# Reading a minibinder's interface with YodB

The surface that this minibinder covers on YodB, a bacterial HTH-type transcriptional regulator, is mostly helical. Aromatic and aliphatic side chains form a hydrophobic patch, with loops and charged residues around it. The binder has 71 residues and reaches this surface with three helices.

Target sequence: MPDKIPTPGSPVRGSKTGKPIMALFDLLGRSWALGVIWQLSNGPKTFRDLQSACEGVSPTVLNRRLKELKASAIVAHDGNGYHLTDTGKALFSLLQPFGPWAIDWAKTLEERDTLPDA

Starting binder: SLRSKLAAALREARELGPEGVLYVAIKLLKFQWMLKEAGGSPEEREKAEADFAEELREAREYFAEVRRRRQ

Predicted complex (target, then binder):
């Protein structure tokens, strides 16, 4: 059960001290959070357009993700819909190269999985 | 084992694309930070491992949902 919006300085699952990096990991590790960030990197979207771009995600889940991303200053809402803030755009710029790296990393882990541990 | 659970999650994540693999990578990084905070305590390490296994199970449920919606 999701219980609270992760913010820097607040305890989150897996961290006793509420360190900012752990809050970020917890937020980005929620379903659809990365998907929303990716879709908004292309420009503002209304709730309905964002829902469609996110594979028809339920309105309940999407609304929850958007509230969390707004509370974390990654997303904002105005007359043109939802959009990435300057903070959100900076985060996306860091995540963008991380995606291809993660694909290569996954291949490395799969190769090791076919070998004995040790 | 955690290694085999991670491998399974990563195989399923690739079907979603780079976002899926990044999603699992973030959970693994979180696990590594939890282990660092455990500081060698066997009890805290065991809890970190249990939490990570749960996060991998949740990830696979999420991936299954995305796959269903894409059909």
């Amino acid at each position: 059960m999701p219980d609270k919006i992760p913010t820097p300085g607040s305890p989150v699952r897996g961290s006793k001290t509420g360190k900012p990096i752990m809050a970020l990991f917890d937020l980005l590790g929620r379903s659809w959070a990365l998907g929303v960030i990716w879709q908004l990197s292309n420009g503002p979207k209304t709730f309905r357009d964002l829902q469609s771009a996110c594979e028809g995600v339920s309105p309940t889940v999407l609304n929850r993700r958007l509230k969390e991303l707004k509370a974390s200053a990654i997303v904002a809402h105005d007359g043109n819909g939802y959009h990435l803030t300057d903070t959100g755009k900076a985060l996306f710029s860091l995540l963008q190269p991380f995606g291809p790296w993660a694909i290569d990393w996954a291949k490395t882990l799969e190769e090791r999985d076919t070998l004995p541990d040790a | 084992s955690l290694r085999s659970k991670l491998a399974a999650a990563l195989r399923e994540a690739r079907e979603l694309g780079p976002e899926g693999v990044l999603y699992v990578a973030i959970k693994l990084l979180k696990f590594q930070w939890m282990l660092k905070e455990a500081g060698g305590s066997p009890e805290e390490r065991e809890k970190a491992e249990a939490d990570f296994a749960e996060e991998l199970r949740e990830a696979r449920e999420y991936f299954a949902e995305v796959r269903r919606r894409r059909q």

All structures and binding outcomes here are computed, not measured. Each design makes a substitution in the best design so far, and the change carries forward only if it scores higher.

## 1. E19I

On binder helix 2, E19 lies against target W38. With isoleucine here, the design scores above the start, and E19I is kept. I19 touches target L34 as well as W38, so a branched hydrocarbon probably suits this nonpolar spot better than a carboxylate does.

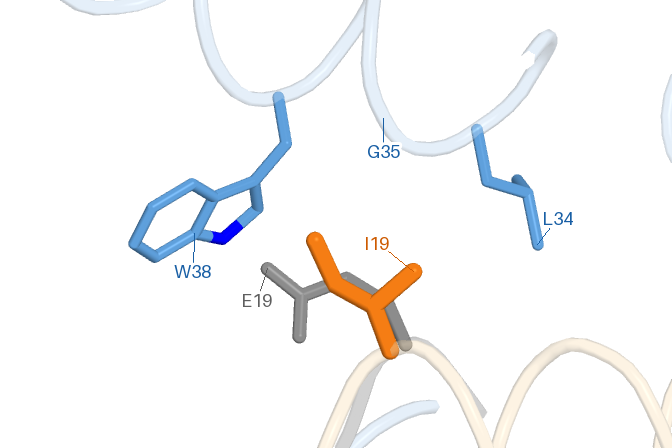
E19I near target L34, G35 and W38, with the old side chain gray, the new one orange and target residues blue. The close-ups each come from a single predicted structure, whose polar contacts are dashed; the description keeps to bonds found in a majority of the models.

## 2. R3D

R3D reverses a charge on binder helix 1, where the arginine sits near the similarly positive target R112. Predicted binding is about the same, so R3 stays. The aspartate ends up near target D117, apparently trading one repulsion for another.

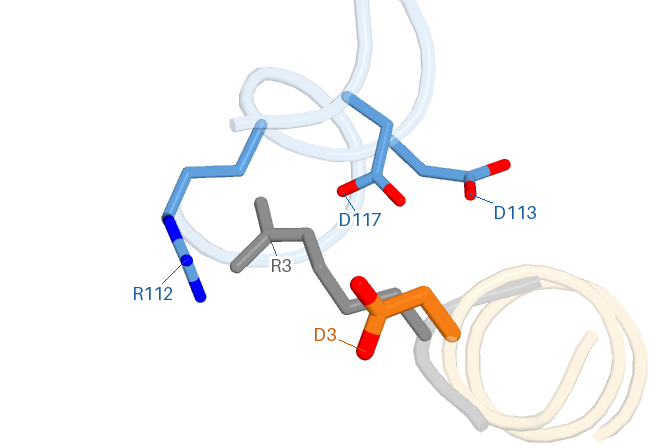
R3D with target R112, D113 and D117.

## 3. E55Q

E55, on binder helix 3, rests against target R13 and forms a salt bridge with it. Neutral glutamine scores about level with the best design so far and is not adopted. It only grazes R13, and binder K30 and Y62 lose hydrogen bonds to the target backbone. The contacts do not explain why these losses cost so little.

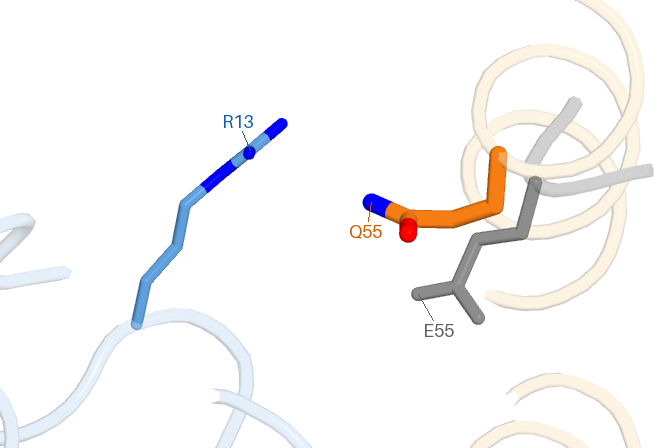
E55Q beside target R13.

## 4. P18E

P18, early in binder helix 2, touches target I103. The glutamate version is predicted to bind better and becomes the best design so far. E18 extends across target G99, P100 and I103, while binder E37 gains a hydrogen bond to target S15. With no salt bridge at E18, the benefit may come from reach more than charge.

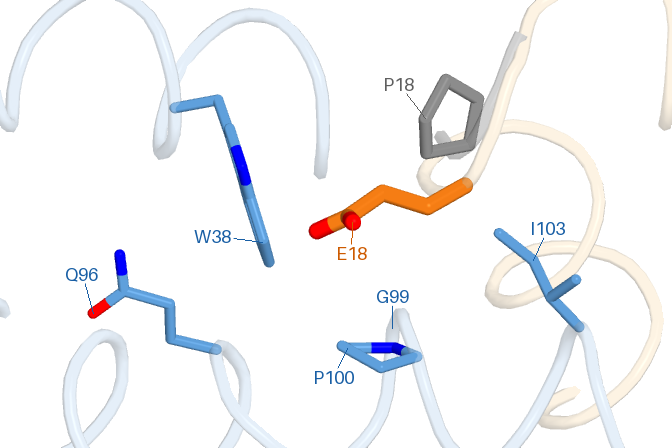
P18E among target W38, G99, P100 and I103.

## 5. R3H

Binder R3 is still near target R112, and now also forms a salt bridge with target D113. Histidine leaves the score essentially unchanged and is set aside. H3 makes no lasting contact with the target, which suggests that this position contributes little overall.

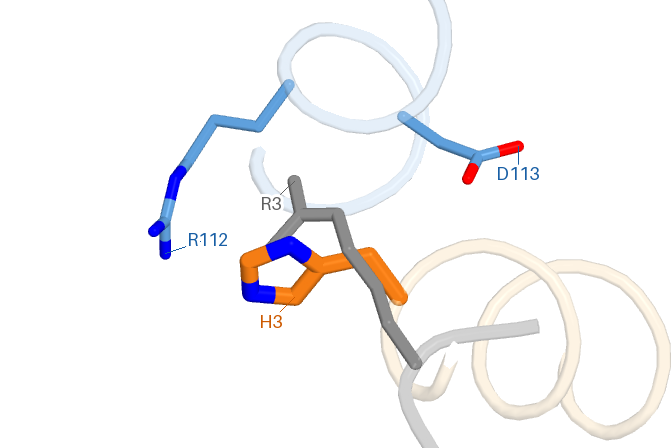
R3H near target R112 and D113.

## 6. L22M

L22 on binder helix 2 nestles among target L34, W38 and F98. Methionine scores above the best design so far and carries forward. M22 gives up L34, keeps W38 and F98, and adds target L95 and G99. Its flexible, unbranched chain may follow this hydrophobic pocket more closely. Nearby shifts could also help: binder A25 meets F98, and binder Y23 changes hydrogen-bond partners on the target backbone.

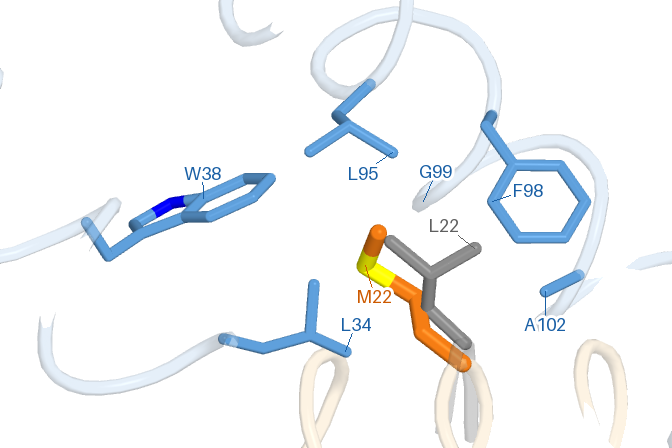
L22M amid target L34, W38, L95, F98 and G99.

## 7. R70L

Near the end of binder helix 3, R70 forms a salt bridge with target E55. Leucine is predicted to bind about equally well, so arginine remains. L70 still leans on that glutamate without pairing with its charge, hinting that the bridge is dispensable.

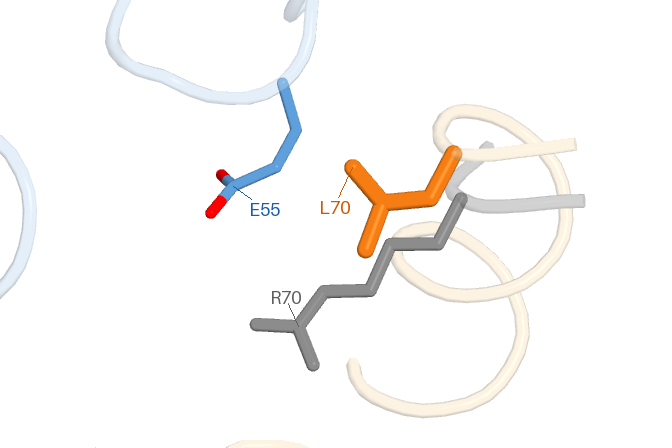
R70L next to target E55.

## 8. K30S

K30 on binder helix 2 has several target partners: a salt bridge to D26, a hydrogen bond to the R13 backbone, and packing against M22 and F25. Serine scores about the same and is not kept. Of those contacts, S30 retains only F25. A new salt bridge from binder E37 to target K19 may offset the losses.

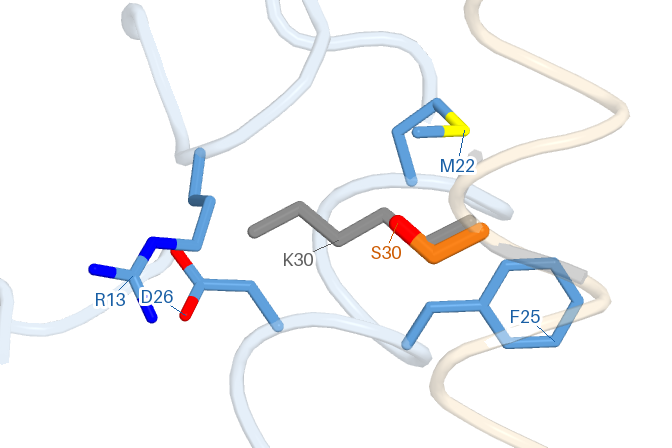
K30S with target R13, M22, F25 and D26.

## 9. G20Y

G20 on binder helix 2 has no side chain and no consistent target contact. With tyrosine, the design is predicted to bind better, and G20Y is retained. The ring only brushes target W32 and E55, while contacts elsewhere come and go, with binder Y62 gaining a hydrogen bond to the W32 backbone. Replacing flexible glycine may steady the helix, but the contacts give no clear answer.

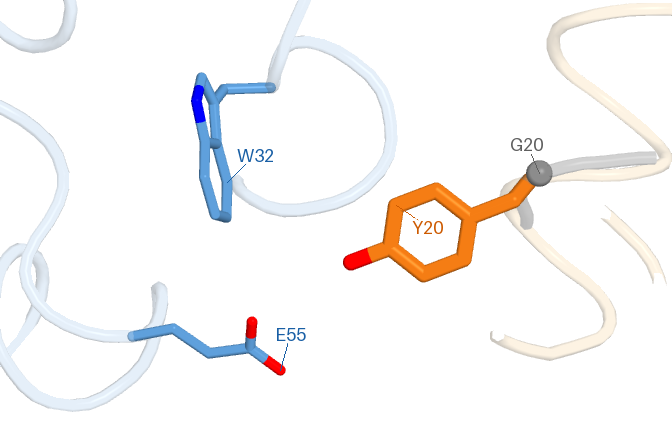
G20Y near target W32 and E55.

## 10. E18Q

Binder E18 now lies against target G99 and I103. Glutamine, similar in size but uncharged, scores on a par with it, so E18 stays. Q18 touches the same residues, supporting the idea that shape matters more than charge here.

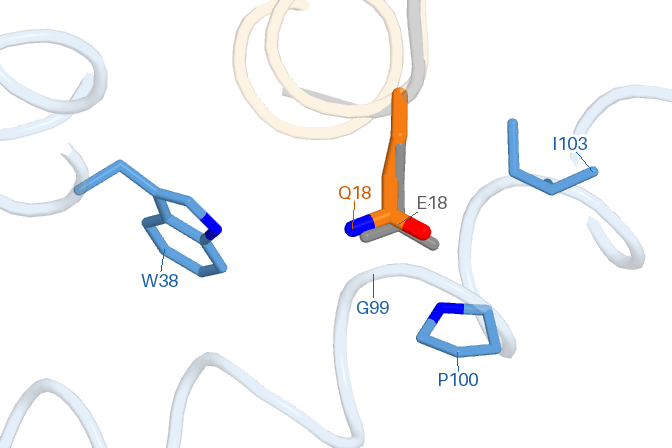
E18Q alongside target W38, G99, P100 and I103.

## 11. W33Y

Farther along binder helix 2, W33 covers target K19, I21 and M22. Tyrosine makes little difference to predicted binding, and tryptophan remains. Y33 keeps the same partners, so a smaller aromatic seems sufficient for this patch.

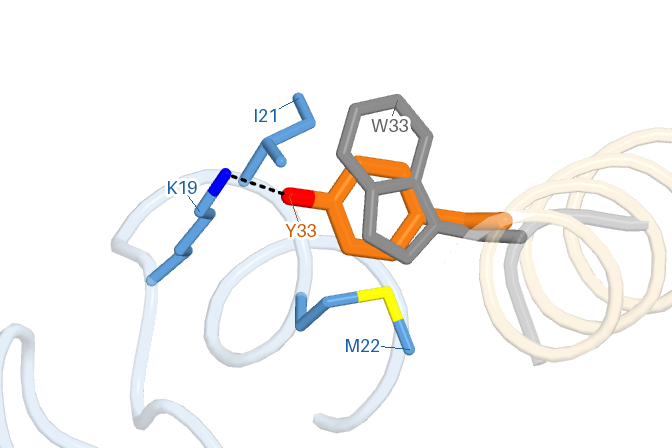
W33Y with target K19, I21 and M22.

## 12. M22Y

Binder M22 occupies the pocket lined by target W38, L95, F98 and G99. Tyrosine scores far below the best design so far and is dropped. Y22 keeps W38 and G99 and reaches target I103, but loses L95 and F98. The rigid ring and its polar hydroxyl probably cannot settle where leucine and methionine both fit.

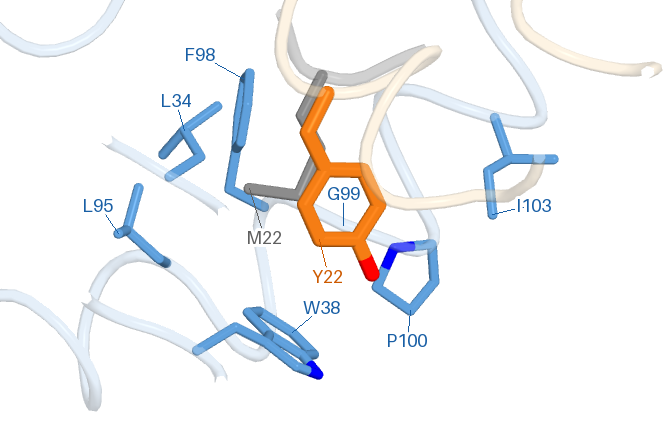
M22Y among target W38, L95, F98, G99 and I103.

## 13. V66Y

V66 on binder helix 3 sits against target W32. The tyrosine variant is predicted to bind far worse, so valine stays. Y66 still touches W32, but binder R69 and R70 lose their packing against target V57 and E55, respectively. The added bulk may push this end of the helix away from the target loop.

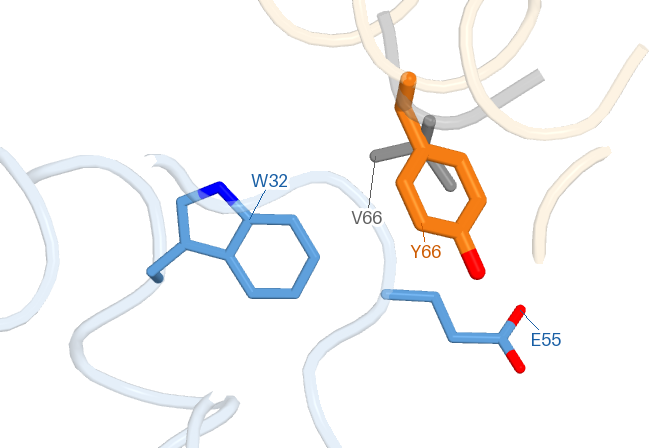
V66Y beside target W32 and E55.

## 14. R70N

Binder R70 lies along target E55 and pairs with its charge. Asparagine scores roughly the same and is not carried forward. N70 hardly reaches the glutamate, while binder E65 picks up contact with target W32. As with leucine, losing the salt bridge seems to cost little.

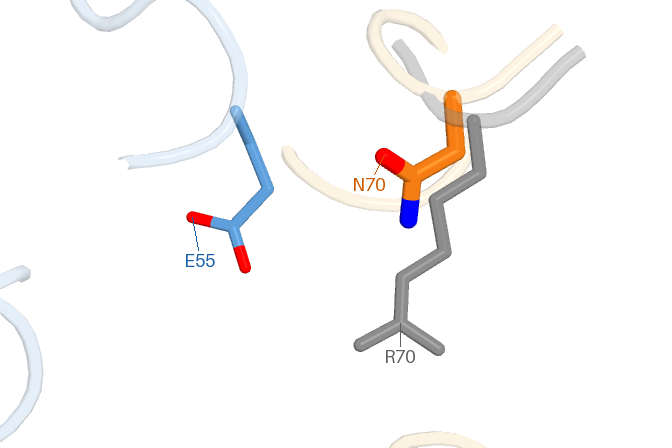
R70N near target E55.

## 15. L28V

L28 on binder helix 2 contacts target W105. Valine scores above the best design so far and is kept. V28 meets the same tryptophan, so the contacts alone do not explain the gain. The shorter side chain may simply fit more comfortably against the large ring.

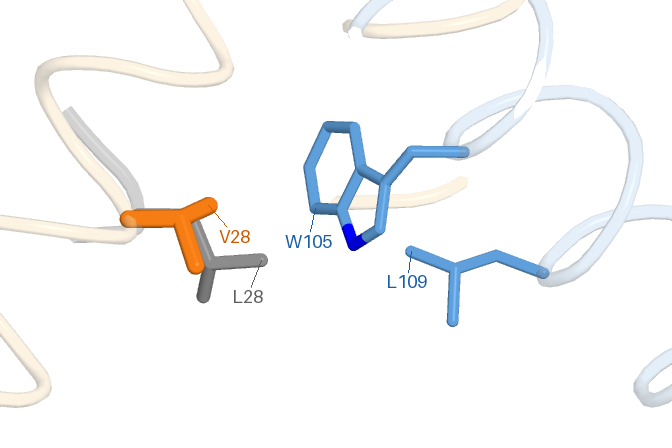
L28V with target W105 and L109.

## 16. Y62F

Y62 on binder helix 3 rests on target S31 and W32 and hydrogen-bonds to the W32 backbone. Phenylalanine, which lacks the hydroxyl, is predicted to bind about as well, and Y62 stays. F62 keeps both packing partners, although binder V66, R69 and R70 lose some contact. The hydrogen bond appears optional when the ring remains.

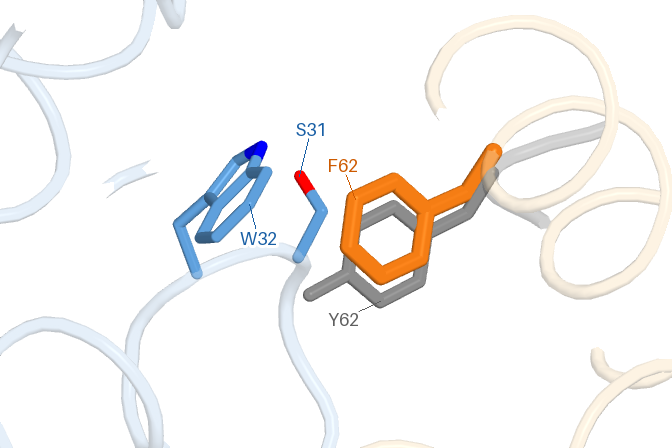
Y62F next to target S31 and W32.

## The overall best design

The best design combines P18E+E19I+G20Y+L22M+L28V, all on helix 2, and is predicted to bind far better than the start. In its confidently modelled interface, binder Y20 forms a hydrogen bond with target E55.

Final binder: SLRSKLAAALREARELGEIYVMYVAIKVLKFQWMLKEAGGSPEEREKAEADFAEELREAREYFAEVRRRRQ

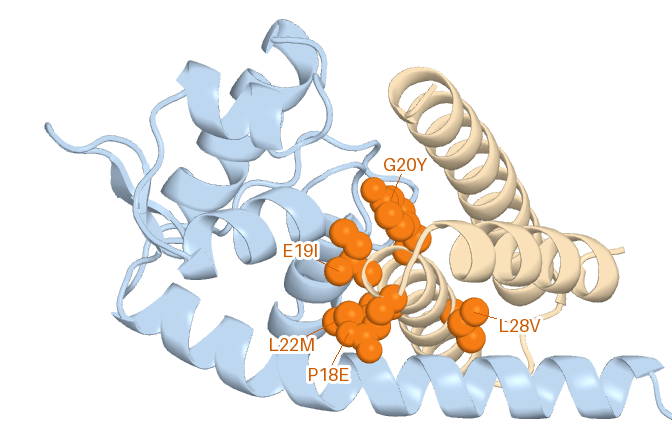
The whole final complex, with the target pale blue, the binder pale orange and side chains that differ from the start as orange spheres.

## What YodB wants from a binder

The predictions favor a binder whose second helix fits closely against the target's hydrophobic patch. They prefer methionine at binder position 22, reaching target L95 and F98; isoleucine at 19, against target W38; and compact valine at 28, against target W105. Glutamate or glutamine suits position 18, and tyrosine outscores glycine at 20. Binder V21, A25, I26 and L29 complete the nonpolar face, though they are not varied here.

Around this core, either aromatic tried at binder positions 33 and 62 serves about equally well. The charged side chains at 3, 30, 55 and 70 can each be replaced with little predicted effect, at least one at a time.

The thing to avoid appears to be bulk where the fit is already close. Tyrosine at binder position 22 or 66 sharply weakens predicted binding, and the models favor a flexible nonpolar chain at the first and a small one at the second.